Researcher: The target is galactosylgalactosylxylosylprotein 3-beta-glucuronosyltransferase from Digenea.

Target sequence: MSDQRAWDSFLLMLLGLLQPESSGYVHMETATLEVNEAATYPRPVQRAELTRLCNTLKNVINVYWIVCEDSATRSKTTIALLSNCGIPFTYLNVETPFNQRPRPNEPYWSRPKGISQRNLGLRWIRETLPLHREPSVLYIADDDNTYSLEVFEEMRYTRRVSTWPVGLSGELPWEGCVTSATDRSRISQMWVAYKPNRPFPIDMAGFAVNMDLILNHPQAKFDYNRPRGFQESEFLAGLGLKHWSELEPKADGCQKILVWHTRTADPSLAAWRRLQSQGVVAPPIRDLV

Starting minibinder: SAEMLQQVMDAAIDGAREKEGPENVNDPVIVENMPITDDVFILIVEYLDPKGKTRVLRVEVRRDGDGWKATRIRAYASAFGANSNN

Backbone model:
């Protein structure tokens, strides 16, 4: 891995891995910064999923990682993971407000997740970054997806908002943008089953935003009171876009799947609970989640 | 590189201990490491004082020869994070 790095001039500087390009190893200094925001929450698989995301992001040239956790306090486990990952980071936390959590008789999915956490990350970006900075791109990289390294190169030079298909999303093998063979530079339709008439029928993992739009539209954020499925559409509308035809197709004209909705299966902990109820004391282990 | 980032974080913690007294900085952790230039980082160090109270420092770390050194250290009131929930 190369120690060559690029830097931006706004409170962020890349310490990352250089990827060779046609002009050689100096590209680290010219690569657009990728600010990756992950909303996360405490759960049995959290450390495994954040470890996987760390291992992916440490191979991305010129990256900054913002992790926003749904918790009242910072987790010592999460701090250790981020400190040992070897990429620049900010660790934030905020609880989902009590009145925005599912009521006791409501399903877990009845309320949107990650709203306060993603908004805290946006607030940190807007308040910490100066208006005069090197080019950068925002991507919301949740910890329950699988990312090819190629998707991070596809988003890097987003002019306004770029998009690509997302695998295993919307109850389809993939969903997202489609281009025609005669014009791969323009989106001709959106392949989706879920609420296809949304202005932006795309998944959160299916787009990246030029940081100028984030900084120039300080009121664009996520909101608990939006209709189910409209977080992406209302966010992009807040950034001044009106329709999916304005999005910049990536992934070879929307022909490749470079990110998938996958997650670590929930573990069975029945034996653990049984042993604890029997008073069995587990042997000590370091850095347990 | 991961090695260089560790050196920078170590320099921030060393600087915090030097400024506050080593016995007064318990369980220090880095909660932010922000590169500003190839030669300058801003780090946020959180630690426990002898009374167990959480303290936070903003530490500027600069390249110093083939290593890194804390060059400015001040108390920091964070609007972000666990102890600042509003």
């Amino acid at each position: 891995m190369s120690d060559q790095r690029a830097w931006d001039s706004f409170l962020l500087m890349l310490l990352g891995l250089l990827q060779p390009e046609s002009s050689g190893y100096v590209h680290m200094e010219t690569a657009t910064l990728e600010v990756n925001e992950a909303a996360t929450y405490p759960r049995p698989v959290q450390r495994a999923e954040l470890t996987r995301l760390c291992n992916t992001l440490k191979n991305v040239i010129n990256v900054y990682w913002i992790v926003c956790e749904d918790s009242a306090t910072r987790s010592k486990t999460t701090i250790a993971l981020l400190s040992n990952c070897g990429i620049p980071f900010t660790y934030l936390n905020v609880e989902t407000p009590f009145n925005q959590r599912p009521r006791p008789n409501e399903p877990y999915w009845s309320r949107p997740k990650g709203i306060s956490q993603r908004n805290l990350g946006l607030r940190w970006i807007r308040e910490t970054l100066p208006l005069h900075r090197e080019p950068s791109v925002l991507y919301i990289a949740d910890d329950d997806n699988t990312y090819s390294l190629e998707v991070f190169e596809e988003m890097r030079y987003t002019r306004r908002v770029s998009t690509w298909p997302v695998g295993l999303s919307g109850e389809l093998p993939w969903e997202g943008c489609v281009t025609s063979a005669t014009d791969r530079s323009r989106i001709s339709q959106m392949w989706v089953a879920y609420k296809p008439n949304r202005p932006f029928p795309i998944d959160m993992a299916g787009f990246a935003v030029n940081m100028d739009l984030i900084l120039n539209h300080p009121q664009a954020k996520f909101d608990y009171n939006r209709p189910r499925g409209f977080q992406e559409s209302e966010f992009l509308a807040g950034l001044g876009l009106k329709h999916w035809s304005e999005l910049e197709p990536k992934a070879d004209g929307c022909q490749k799947i470079l990110v998938w909705h996958t997650r670590t299966a929930d573990p069975s902990l029945a034996a653990w609970r049984r042993l604890q109820s029997q008073g069995v004391v587990a042997p000590p282990i370091r850095d347990l989640v | 590189s991961a090695e260089m980032l560790q050196q920078v974080m170590d320099a921030a913690i060393d600087g915090a201990r030097e400024k506050e007294g080593p016995e007064n900085v318990n369980d220090p952790v880095i909660v932010e490491n922000m590169p500003i230039t190839d030669d300058v980082f801003i780090l946020i160090v959180e630690y426990l004082d002898p009374k167990g109270k959480t303290r936070v420092l903003r530490v500027e770390v600069r390249r110093d020869g083939d290593g890194w050194k804390a060059t400015r250290i001040r108390a920091y009131a964070s609007a972000f994070g666990a102890n600042s929930n509003n």

Modeller: All structures and outcomes here are computed predictions, with no binding measurements behind them.

Researcher: What does P35Y do in the binder's first strand?

Modeller: It reduces predicted binding. The proline rests against target Y64 and P88, whereas the tyrosine mutant cannot be placed with confidence. The larger ring may not fit there, so P35 stays.

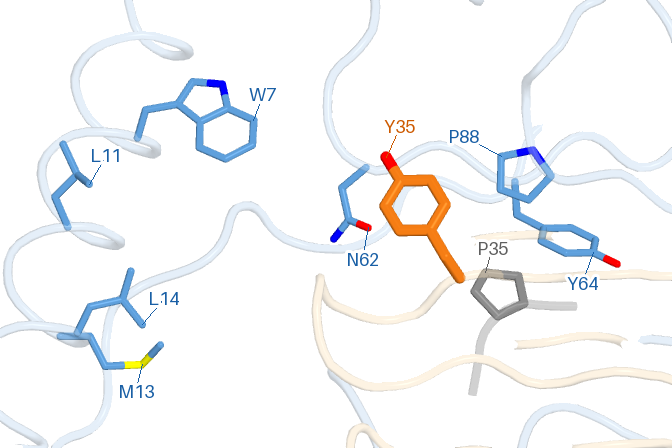
Binder P35Y near target Y64 and P88, with the old side chain gray, the new one orange and target residues blue. Each close-up shows one of several predicted models, with close polar atoms joined by dashes; a bond that most other predictions lack is treated as absent in the text.

Researcher: And A79R with N83S, in the second helix?

Modeller: Predicted binding is greatly improved, and this mutant becomes the incumbent. Binder A79 only grazes target R123, but the arginine hydrogen-bonds to it through the backbone and forms a salt bridge with target E127. Binder position 83 has no stable contact before or after. The binder also shifts, bringing its E32 against target W124. The charge pair may help, though neither change is tested alone.

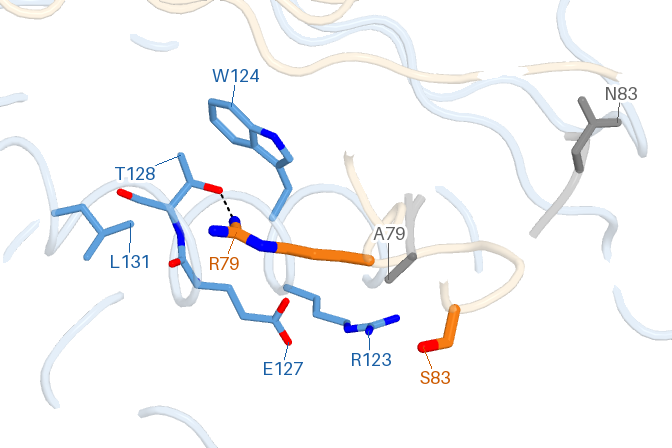
Binder A79R and N83S with target R123, W124 and E127.

Researcher: What about V31E and E32T in the first strand, plus F80E in the second helix?

Modeller: Together they reduce predicted binding. Binder E31 keeps the backbone hydrogen bond with target Y91 and adds a salt bridge to target R74. Binder T32 hydrogen-bonds to target T90 but gives up target W124. F80E removes a ring that lies against target L92, L120, R123 and W124. A carboxylate probably suits that largely greasy patch poorly, but any of the three could be responsible.

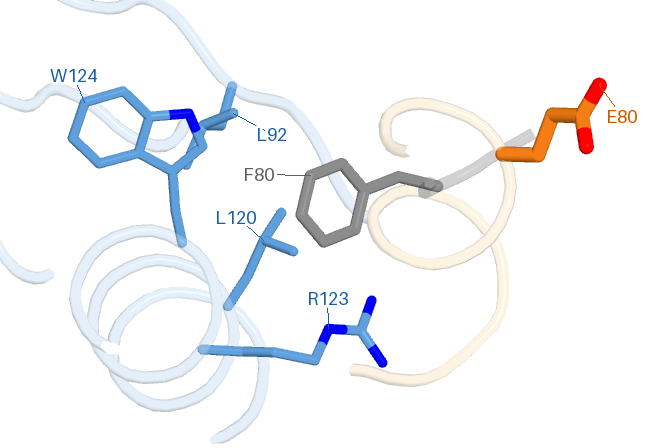
Binder F80E with target L92, L120, R123 and W124.

Researcher: How do V29L and I30Y in the first strand fare with the loop change D38L?

Modeller: Predicted binding is sharply reduced. Binder L29 keeps target I79 and reaches K76, while binder L38 finds target S23. However, the snug contact of binder I30 with target F89 dwindles to a graze, and binder M9 leaves target S83. The bulkier, more polar tyrosine may unseat the strand.

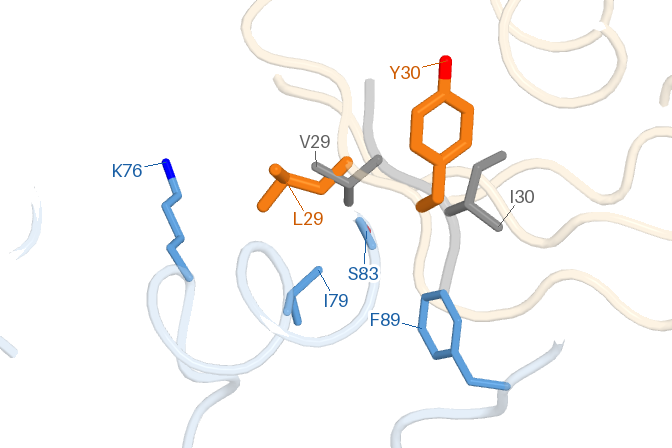
Binder I30Y and V29L with target K76, I79, S83 and F89.

Researcher: Suppose the incumbent takes N33Y, P35L and R79Y.

Modeller: That greatly reduces predicted binding, leaving no reliable pose. In the incumbent, N33 pairs its strand backbone with target F89, P35 meets target Y64 and P88, and R79 bridges to target E127. All three sites change at once, so their effects cannot be separated.

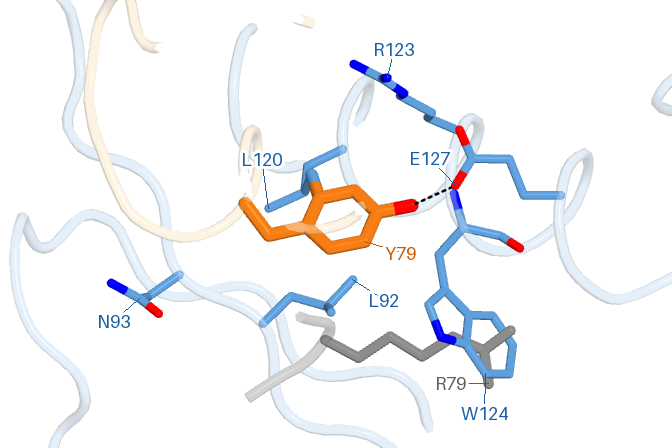
Binder R79Y near target R123, W124 and E127, with the old binder laid onto the new pose.

Researcher: What happens with P35F and I36G, neighbours on the first strand?

Modeller: Predicted binding is heavily reduced, and the binder's placement becomes uncertain. Glycine removes the side chain that touches target H132 and may loosen the strand. Phenylalanine is also another bulky replacement for proline, which fits the idea of limited room beside target Y64 and P88.

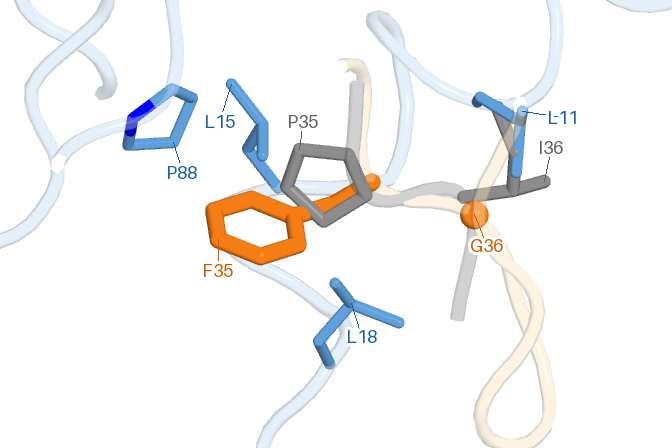
Binder P35F and I36G near target L11, L15, L18 and P88, with the old binder overlaid on the new pose.

Researcher: And A2L in the first helix, together with I30Y?

Modeller: The result is a large reduction in predicted binding, with no trustworthy pose. Binder A2 only brushes target G86, whereas binder I30 sits against target F89. Both mutants carrying I30Y fare badly, which casts suspicion on the tyrosine without isolating it.

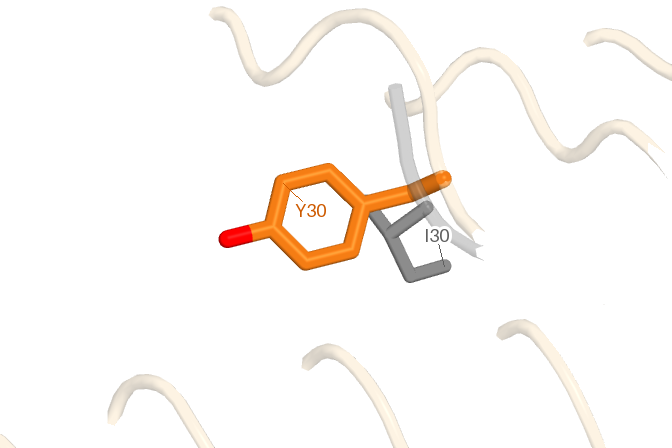
Binder I30Y, with the old binder superimposed on the new pose.

Researcher: What does I42R do in the second strand?

Modeller: It improves predicted binding and joins A79R and N83S in the incumbent. The isoleucine has no lasting target contact, and the arginine just reaches target T128, while binder E32 stops packing against target W124. These contacts do not explain the gain.

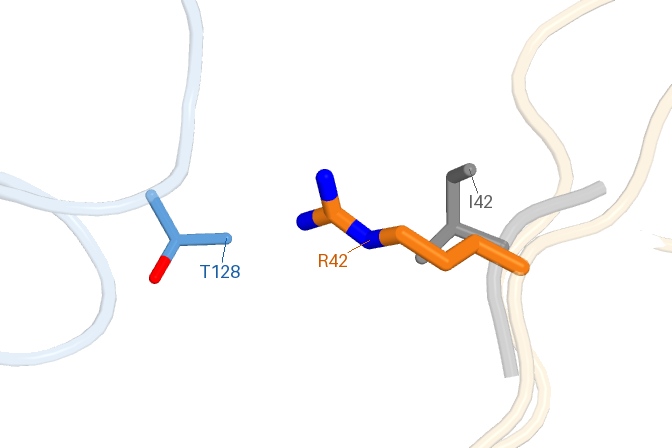
Binder I42R with target T128.

Researcher: How about F80A on its own?

Modeller: Predicted binding is essentially unchanged, so the incumbent keeps F80. Alanine loses the ring's contacts with target L92, L120, R123, W124 and E127, and the binder resettles. Its R79 trades target R123 and E127 for the backbone of target Y91, and its S83 and N85 reach target T128. Those contacts may compensate for the missing ring.

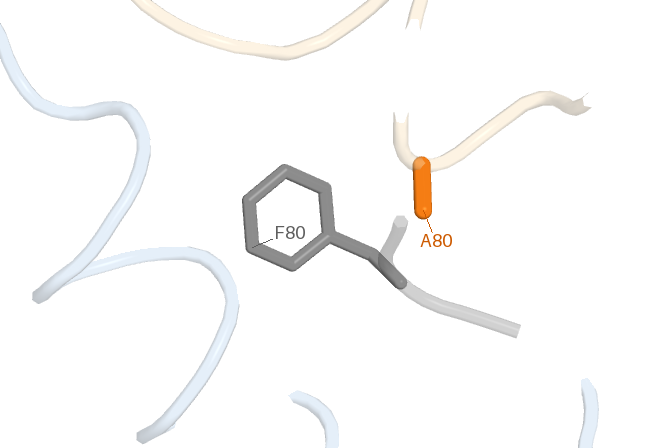
Binder F80A, with the old binder laid onto the new pose.

Researcher: And R74K in the binder's fourth strand, with S84A in its second helix?

Modeller: They leave predicted binding about the same and are not kept. Neither side chain at binder position 74 engages the target, and A84 only skims target E127, T128 and L131, where serine had no steady contact. Binder R79 again switches to target Y91, while binder S83 hydrogen-bonds to target W124, perhaps an even trade.

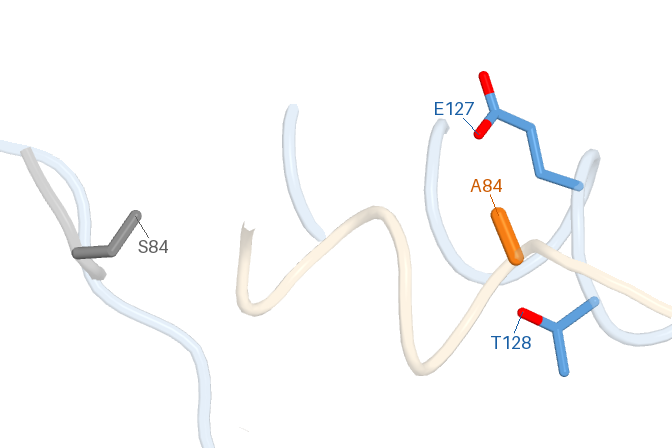
Binder S84A near target E127 and T128, with the old binder overlaid on the new pose.

Researcher: What about A2S?

Modeller: Predicted binding is effectively unchanged. The pose moves, but either small side chain merely brushes target G86, suggesting that little depends on this contact. A2 stays.

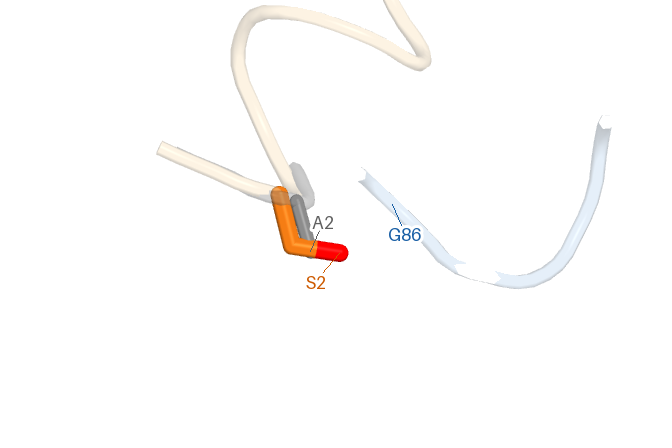
Binder A2S with target G86.

Researcher: And Q6R, further along the first helix?

Modeller: Predicted binding holds about level. Despite a shift in pose, arginine, like glutamine, hardly reaches target N84, and its charge finds no partner. The incumbent stands.

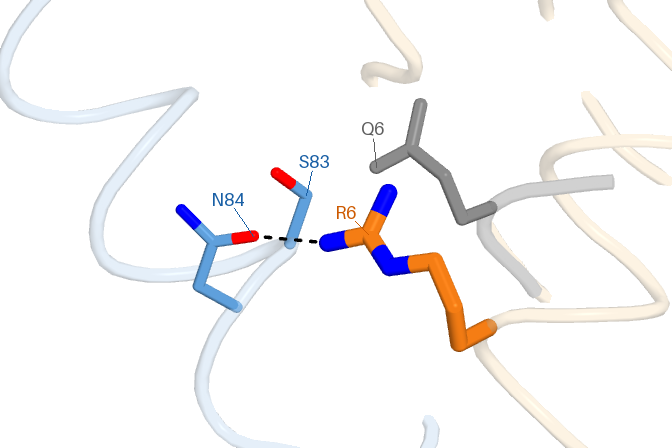
Binder Q6R with target S83 and N84.

Researcher: What comes of N33E alone?

Modeller: Predicted binding is greatly reduced. Binder N33 lies against target F89 and shares a backbone hydrogen bond with it, while the mutant has no dependable pose. Glutamate could make the same backbone bond, so its extra length or charge is the likely problem.

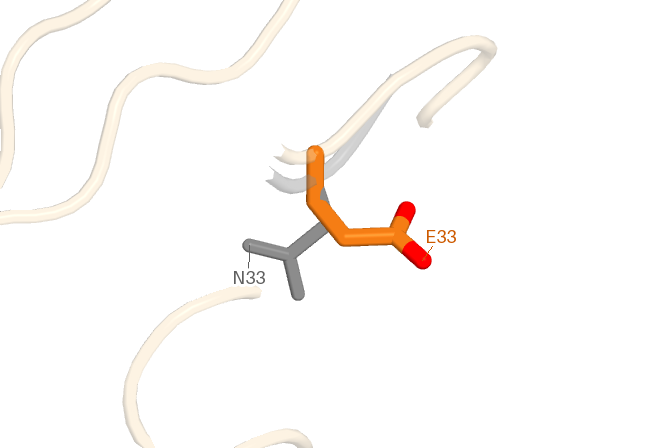
Binder N33E, with the old binder superimposed on the new pose.

Researcher: What if Q6R, R74K and S84A are combined?

Modeller: There is no appreciable change in predicted binding, and none is carried forward. Binder R6 and K74 make no stable contact, and A84 grazes target E127 and T128. Binder E32 and S83 gain contacts with target W124, while binder R79 leaves target R123 and E127 for Y91. Gains and losses appear to cancel.

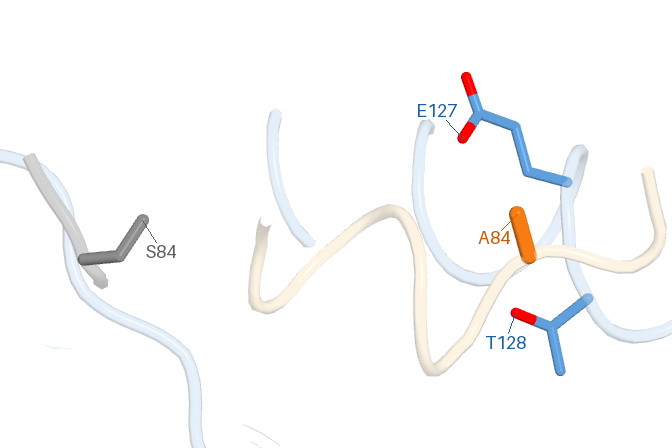
Binder S84A beside target E127 and T128, with the old binder laid onto the new pose.

Researcher: How does E46Q fare in the second strand?

Modeller: It reduces predicted binding. The salt bridge from binder E46 to target R74 becomes a hydrogen bond, and a new bond from binder S78 to that arginine does not make up for it. Since glutamine is nearly the same size, the negative charge is probably what matters.

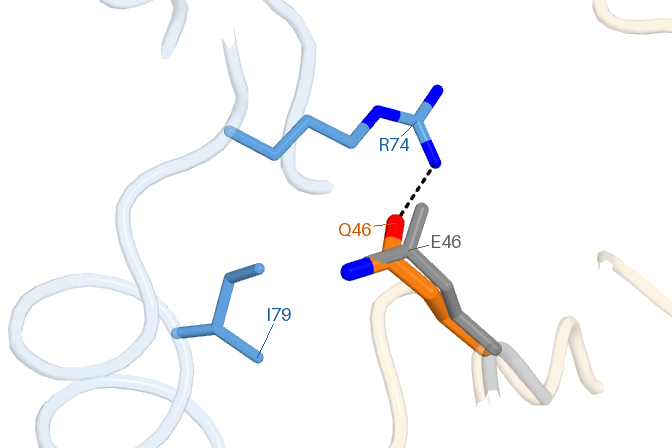
Binder E46Q with target R74 and I79.

Researcher: And the loop change A77D, with R79A and S84A?

Modeller: Predicted binding is improved, making this the incumbent. Binder position 77 still has no steady contact. R79A gives up the bonds to target R123 and E127 and only grazes target R74. In the shifted pose, binder A84 settles against target E127, and binder S83 both touches and hydrogen-bonds to target W124, although some packing on target I79, L92 and T128 is lost. Small side chains may let the helix seat differently, but no single change can take the credit, and S84A brings no gain in the earlier combinations.

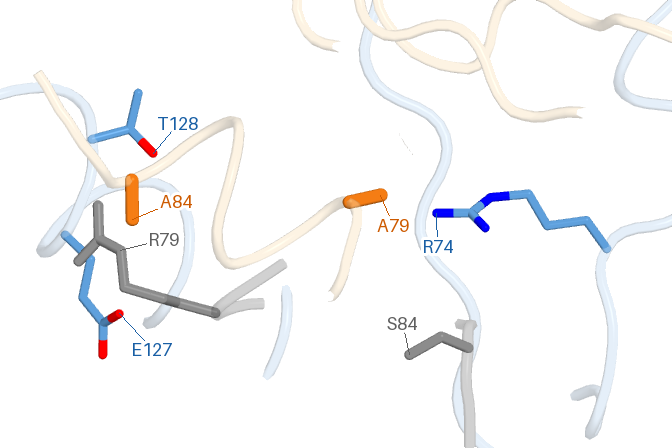
Binder R79A and S84A near target R74, E127 and T128, with the old binder overlaid on the new pose.

Researcher: What about M34L in the first strand, with R42T and the tail change N85S?

Modeller: That combination reduces predicted binding. Leucine keeps methionine's contacts with target Y64 and W124 but misses H132. Binder T42 loses a light touch on target T128 and H132, and binder S85 loses one on target L131. Binder I30 and S83 also come away from target F89 and W124, respectively. Shorter side chains may be the common cause, but their effects are not separated.

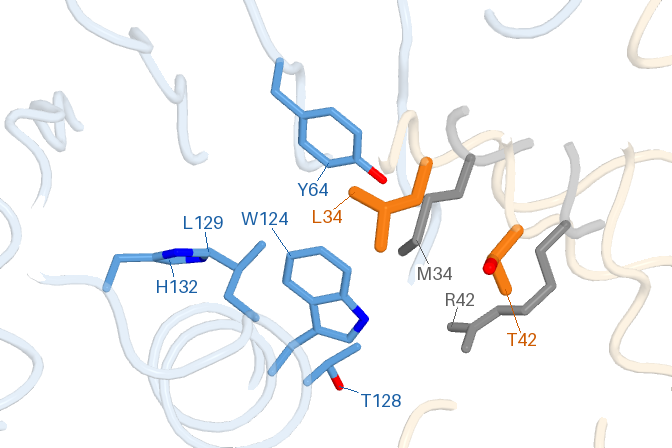
Binder M34L and R42T with target Y64, W124, T128 and H132.

Researcher: Which design ranks highest overall?

Modeller: The incumbent carrying I42R, A77D, N83S and S84A, with position 79 back to alanine. Its predicted binding is greatly improved over the start, and its interface is modelled with confidence.

Final sequence: SAEMLQQVMDAAIDGAREKEGPENVNDPVIVENMPITDDVFRLIVEYLDPKGKTRVLRVEVRRDGDGWKATRIRAYDSAFGASANN

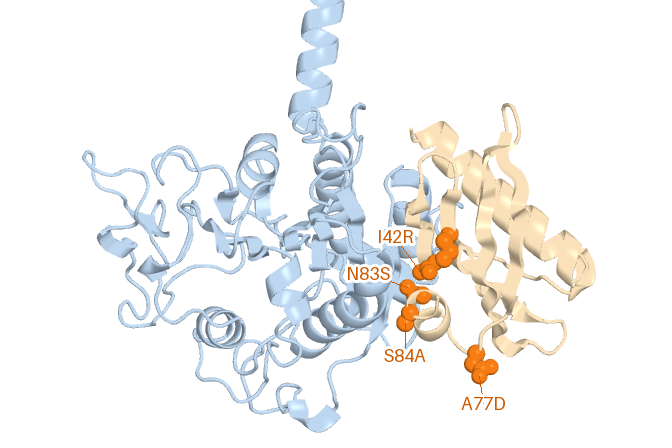
The final complex, with the target pale blue, the binder pale orange and side chains that differ from the start as orange spheres.

Researcher: So what does this target want from a binder?

Modeller: The predictions favor a first strand that pairs with the target's own, through backbone bonds from binder V31 to target Y91 and binder N33 to target F89. Along it they prefer compact, neutral asparagine at 33 and proline at 35. Less directly, they support isoleucine at 30 and a long, flexible methionine at 34, reaching target Y64, W124 and H132. Binder L5 and M9 add hydrophobic contact alongside.

On the second strand, they favor an acid at 46 facing target R74, and arginine at 42 for reasons that remain unclear. The second helix does best with small residues at 79, 83 and 84, in company with D77. Its F80 covers the patch around target L120 and W124, although alanine is tolerated. The changes to avoid are bulky residues at binder position 35, glutamate at 33, loss of the charge at 46 and, probably, tyrosine at 30.